Reshaping a nanobody against molybdenum cofactor guanylyltransferase

The target is molybdenum cofactor guanylyltransferase from Psychromonas, or possibly one domain of it. Its site combines an extended loop, rich in aromatic side chains, with neighbouring helices.

Target sequence: MKIAGIVLAGGLSSRMGQDKAKLQLAQQTLLARAVVLLEGLDLDKTFVSGFYPDFYCITDIYPQCGPIGGLHACVEALYEDYDALFILPVDMPLMGEPQCAGLLFEFKTHPQGVFYERAIFPMILPLTLSLKNHLTETLASAQKKDRSLYCLLNTLKIQPVNIIKQQDCRFHNSNTPDQWLSCLEIHQQLQNTKE

Starting nanobody: EVQLQASGGGLVQAGGSLRLSCAASGSSSRIIVMAWYRQSPGKERELVAKSIYDVTSYADSVKGRFTISNDAAKNTVDLQMNSLKPEDTAVYYCNAVSQRRIGPNFRTGDVWGQGTQVTVSS

Numbering is sequential along each chain and follows no antibody scheme. The binder's CDR3 lies along the target's loop around Cys57 to Ile61, CDR1 meets the target's Glu76 and Tyr62, and CDR2 faces its Thr136 to Ala140. All structures and outcomes here are computed, and none has been checked by measurement.

Round 1. With proline in place of Val55 (CDR2) and lysine in place of Pro104 (CDR3), the variant's predicted binding falls far below the starting design's. Val55 rests against the target's Thr136, Glu137 and Ala140, and Pro104 against its Tyr56. The variant cannot be placed reliably. Adding or removing a proline alters backbone freedom, so either change may distort its loop, and neither is kept.

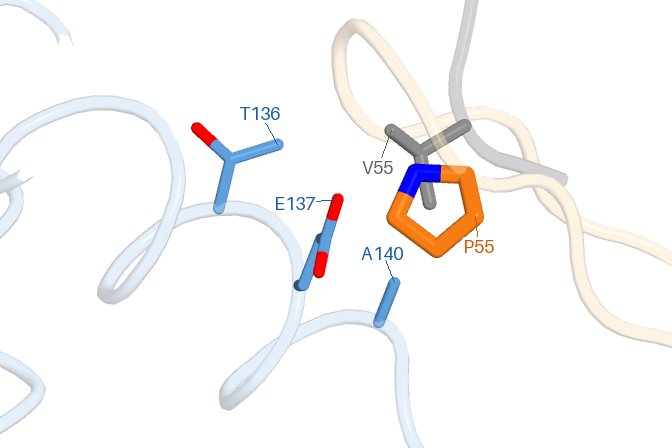
Proline in place of Val55, overlaid on the earlier pose near the target's Thr136, Glu137 and Ala140, with the old side chain gray, the new one orange and target residues blue. Here and below, any dashes link polar atoms that lie close in one sampled model; the text follows the consensus of the predictions, so the two can differ.

Round 2. Should the binder carry tyrosine in place of Arg107 (CDR3), its predicted affinity rises. Arginine meets only the target's Phe51, whereas tyrosine also reaches its Cys57 and Thr59. A flat ring probably covers this uncharged patch better than a flexible, charged chain. The change is carried forward.

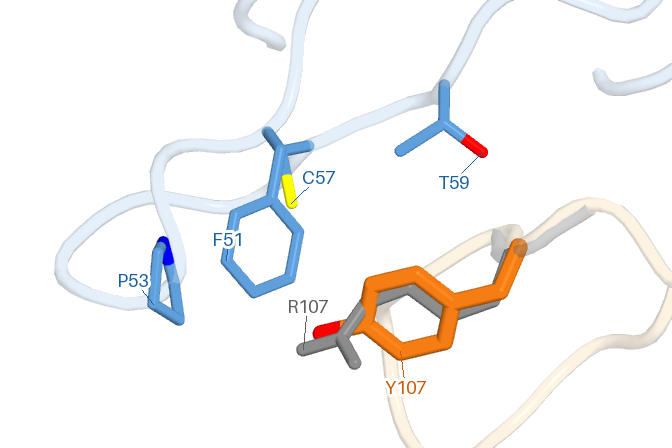
Tyrosine in place of Arg107, beside the target's Phe51, Pro53, Cys57 and Thr59.

Round 3. Methionine in place of Tyr53 (CDR2) and phenylalanine in place of Tyr107, set against the best design so far, come out equivalent in predicted binding. Methionine loses tyrosine's hydrogen bond to the target's Glu76 and only grazes it. Phenylalanine keeps the contacts at 107, suggesting that the hydroxyl there is dispensable, though opposing effects could cancel. Both tyrosines stay.

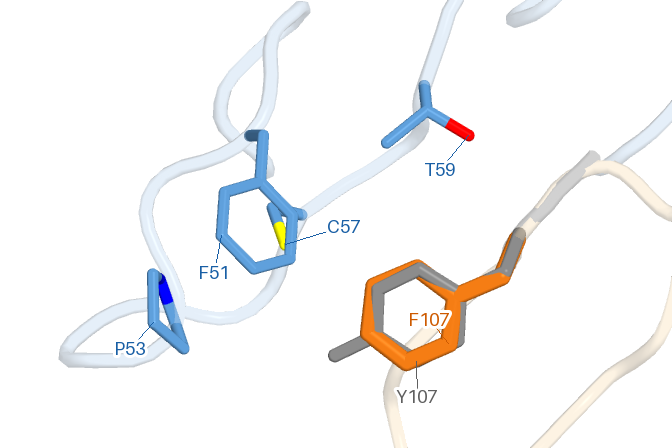
Phenylalanine in place of Tyr107, beside the target's Phe51, Pro53, Cys57 and Thr59.

Round 4. The variant with alanine in place of Val55 and serine in place of Asn105 (CDR3) is predicted to outperform the best design so far. Serine preserves asparagine's hydrogen bond to the backbone of the target's Cys57. Alanine merely brushes the target's Thr136 and Ala140, and the binder's Phe106 loses a hydrogen bond to the target's Thr59. These thinner contacts do not explain the gain. Both changes are kept.

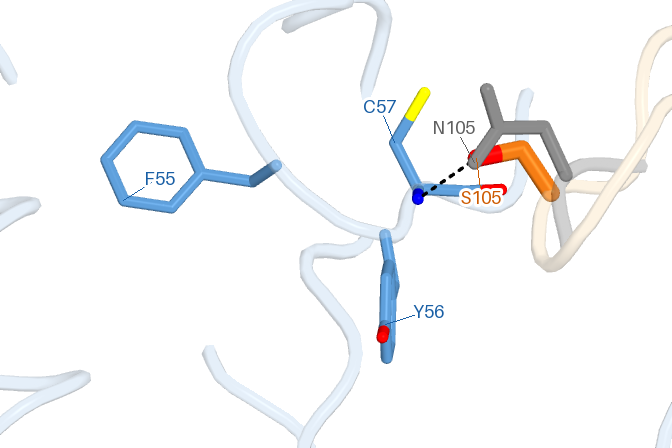
Serine in place of Asn105, beside the target's Phe55, Tyr56 and Cys57.

Round 5. Given valine in place of Ile52 (CDR2) and phenylalanine in place of Val97 (CDR3), the binder's affinity is expected to rise. Valine retains isoleucine's contacts with the target's Thr136, Leu139 and Ala140. At 97, contact extends from the target's Ile61 to its Tyr62 and Pro63, a hydrophobic surface suited to a ring. That wider coverage may help, but the credit cannot be divided. Both changes go forward.

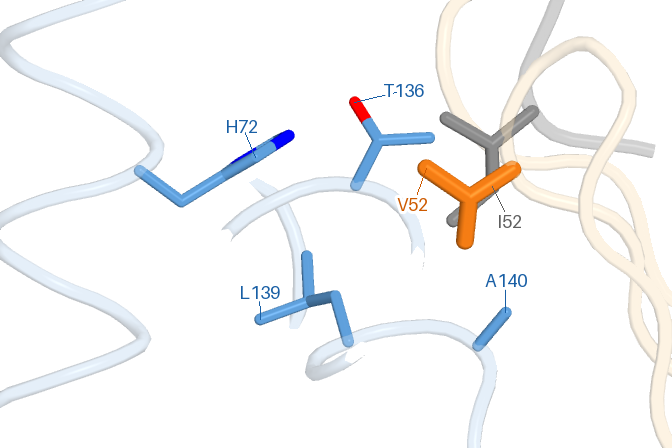
Valine in place of Ile52, beside the target's His72, Thr136, Leu139 and Ala140.

Round 6. Tryptophan in place of both Ser105 and Thr108 (CDR3) comes out far worse in predicted binding than the best design so far. Ser105 hydrogen-bonds to the target's Cys57, and Thr108 to its Thr59 and Asp60. No dependable pose emerges for the variant. Bulky rings plausibly cannot fit where the chains run so close, and both are dropped.

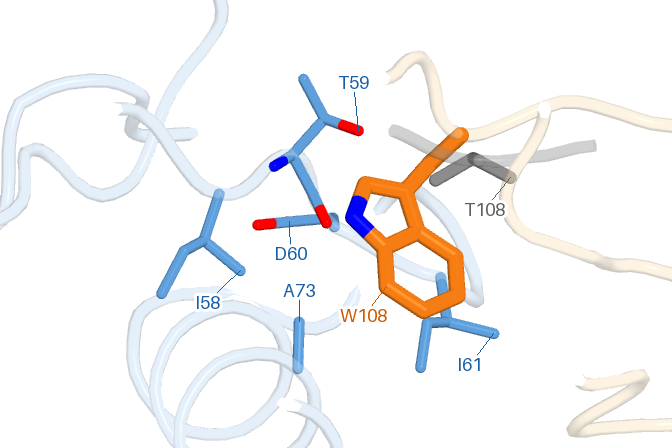
Tryptophan in place of Thr108, overlaid on the earlier pose near the target's Ile58, Thr59, Asp60 and Ile61.

Round 7. With isoleucine in place of Tyr107 and tyrosine in place of Thr108, predicted binding falls far short of the best design so far. The variant gives up the ring against the target's Phe51 and the small hydroxyl side chain beside its Thr59, and its placement is uncertain. A large residue at 108 is the feature shared with round 6, although isoleucine may also contribute. Neither is kept.

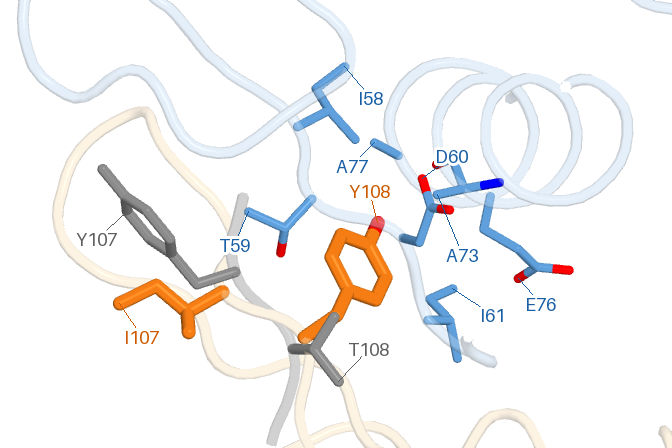
Tyrosine in place of Thr108 and isoleucine in place of Tyr107, overlaid on the earlier pose near the target's Ile58 to Ile61, Glu76 and Ala77.

Round 8. Should the binder carry isoleucine in place of Val52 and valine in place of Ala55, its predicted affinity falls. Both are starting residues. Isoleucine touches the same target residues as valine, and Val55 adds contact with the target's Ala140. More contact brings no benefit here, perhaps because the smaller pair lets CDR2 settle more comfortably against the helix. Val52 and Ala55 remain.

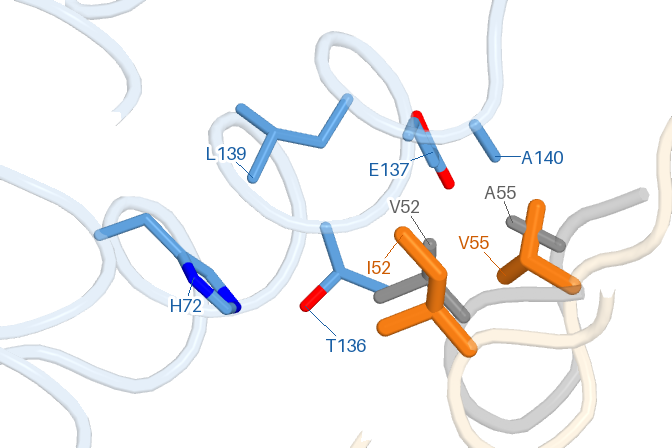
Isoleucine in place of Val52 and valine in place of Ala55, beside the target's Thr136, Glu137, Leu139 and Ala140.

Round 9. Methionine in place of Thr56 (CDR2) is computed to bind about as well as the best design so far. Either side chain only skims the target's Ala140, so this position probably contributes little. Threonine stays.

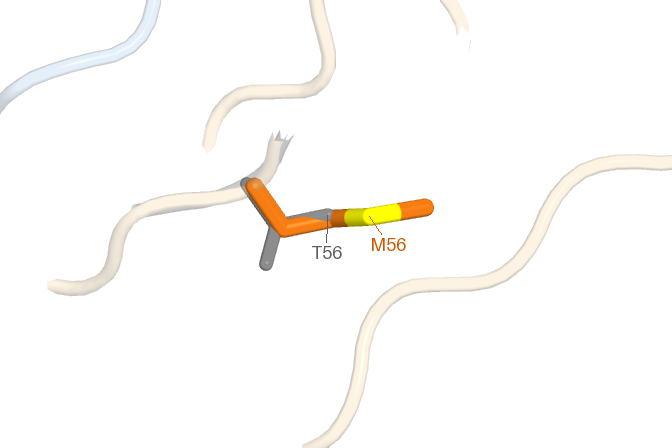
Methionine in place of Thr56, with no target residue near enough to be drawn.

Round 10. The variant with proline in place of Tyr53 and tyrosine in place of Phe97 is predicted to underperform the best design so far by a wide margin. Proline loses hold of the target's Glu76 and Thr136, while Tyr97 keeps only the target's Pro63. The binder's Val52 also leaves the target's Leu139 and Ala140. Since round 3 tolerates losing the Glu76 hydrogen bond, a distorted CDR2 or a poorly accommodated hydroxyl at 97 seems the likelier cause. Both changes are discarded.

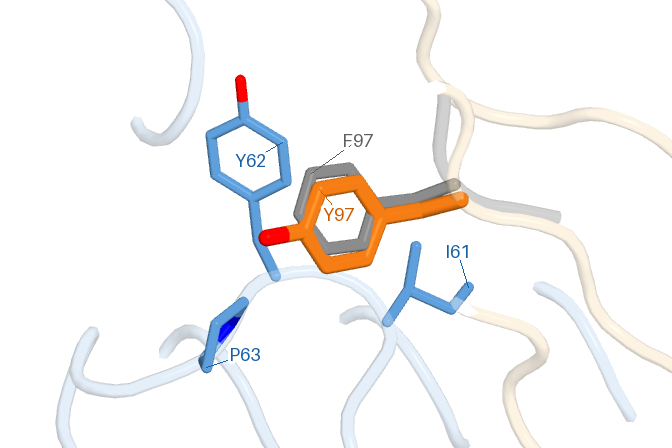
Tyrosine in place of Phe97, beside the target's Ile61, Tyr62 and Pro63.

Round 11. Given glycine in place of Ser28 (CDR1) and histidine in place of Tyr53, the binder's affinity is expected to rise. Position 28 makes no lasting contact either way. Histidine, a smaller polar ring, keeps the hydrogen bond to the target's Glu76 and the contact with its Thr136. The binder's Arg30 and Thr108 regain hydrogen bonds to the target's backbone at Glu76 and Thr59, respectively. Either change might ease the fit, and both are kept.

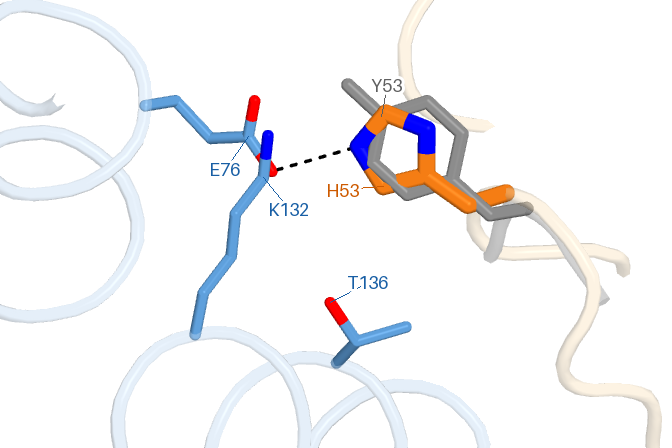
Histidine in place of Tyr53, beside the target's Glu76, Lys132 and Thr136.

Round 12. Glycine in place of Lys50 (CDR2) and tryptophan in place of Phe97 come out far worse in predicted binding than the best design so far. Lysine touches the target's Tyr62 and Ala140 and hydrogen-bonds to its Leu139 backbone. Glycine loses all this, while also removing a positive charge near the target's Arg147. Tryptophan retains the target's Ile61 and Pro63 but misses Tyr62, so both changes uncover that ring, which may explain the drop. Neither is kept.

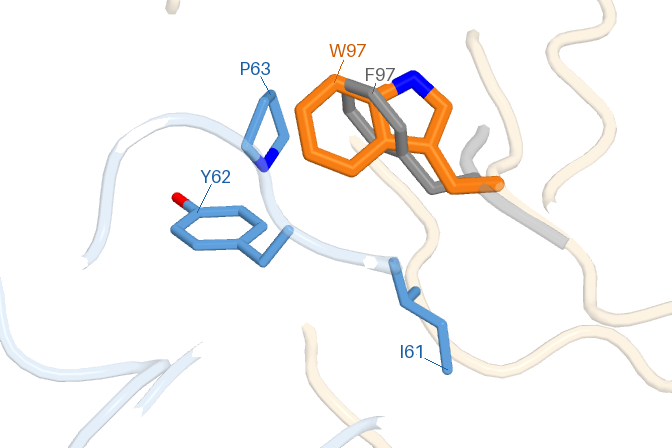
Tryptophan in place of Phe97, beside the target's Ile61, Tyr62 and Pro63.

Round 13. With alanine in place of Val33 (CDR1) and valine in place of Ala55, modelled binding greatly underperforms the best design so far. Alanine hardly reaches the target's Tyr62, which valine covers, and the binder's Lys50 loses it too. Val55 again adds the target's Ala140. Exposing Tyr62 may be costly, but Val55 also appears in the weaker design of round 8. Both changes are dropped.

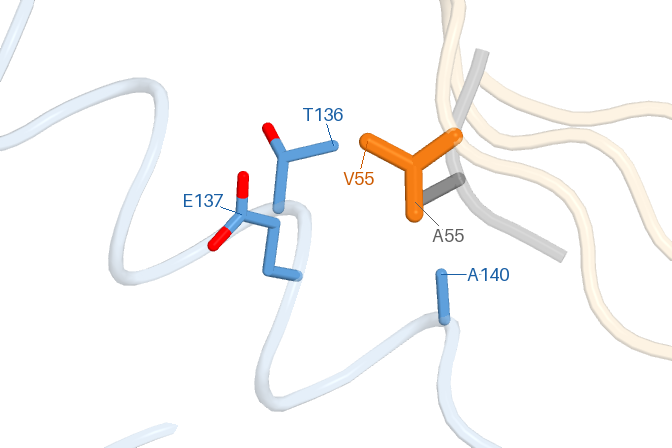
Valine in place of Ala55, beside the target's Thr136, Glu137 and Ala140.

Round 14. Should the binder carry lysine in place of Phe97, its predicted affinity holds roughly steady. Lysine still lies against the target's Ile61, Tyr62 and Pro63, presumably through its long hydrocarbon stem, and the binder's Lys50 gains a hydrogen bond to that Tyr62. A ring therefore seems optional at 97. Phenylalanine stays.

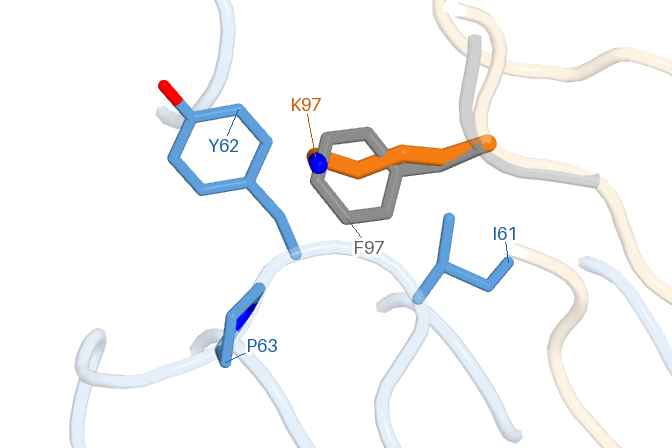
Lysine in place of Phe97, beside the target's Ile61, Tyr62 and Pro63.

Round 15. Leucine in place of Phe97 and isoleucine in place of Ser105 rank far below the best design so far in predicted binding. No trustworthy pose is found. Like tryptophan in round 6, isoleucine may fit poorly where serine hydrogen-bonds to the target's Cys57, though leucine could also lose phenylalanine's reach across the target's Ile61 to Pro63. Neither is kept.

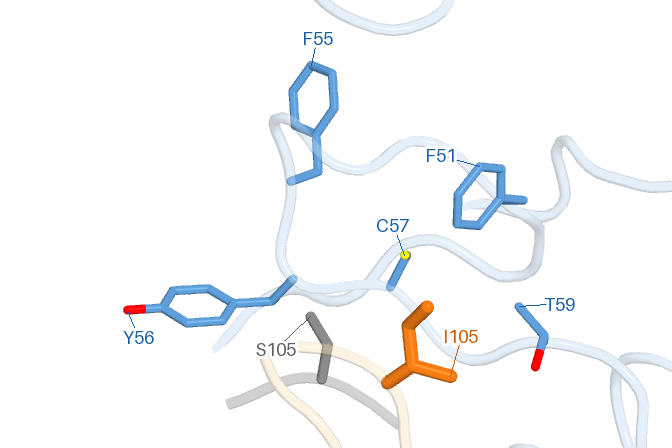
Isoleucine in place of Ser105, beside the target's Phe51, Tyr56, Cys57 and Thr59.

The best design overall comes from round 11. It carries Gly28, Val52, His53, Ala55, Phe97, Ser105 and Tyr107, has a confidently modelled interface, and is predicted to bind far better than the starting nanobody.

Final sequence: EVQLQASGGGLVQAGGSLRLSCAASGSGSRIIVMAWYRQSPGKERELVAKSVHDATSYADSVKGRFTISNDAAKNTVDLQMNSLKPEDTAVYYCNAFSQRRIGPSFYTGDVWGQGTQVTVSS

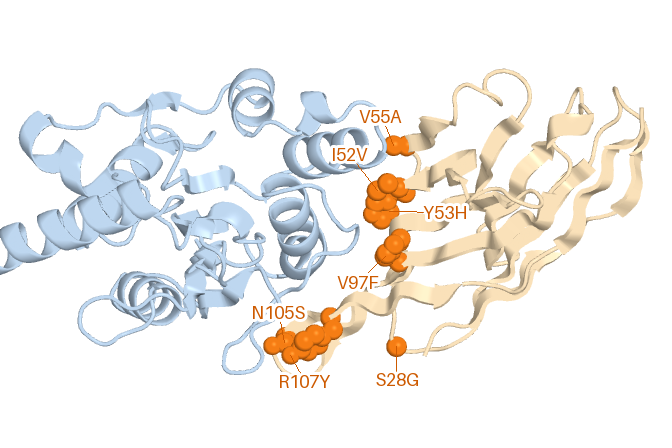
The whole final complex, with the target pale blue, the binder pale orange and the side chains that differ from the start as orange spheres.

The predictions favor a CDR3 lying close along the target's Cys57 to Asp60, with small polar side chains at binder positions 105 and 108 and an aromatic ring at 107 against the target's Phe51. They also favor covering the target's Tyr62 with the binder's Val33, Lys50 and a phenylalanine or lysine at 97. Against the target's Thr136 to Ala140, the compact pair Val52 and Ala55 is preferred, and histidine at 53 suits the target's Glu76. The binder's Arg30, salt-bridged to that glutamate, and its Gln99 and Phe106, hydrogen-bonded to the target's backbone, also carry the interface but are never varied.

The predictions disfavor bulk at binder positions 105 and 108, proline at 53 or 55, trimming Val33 or Lys50, and tyrosine, tryptophan or leucine at 97. Each of these warnings comes from paired changes, so none convicts a single residue.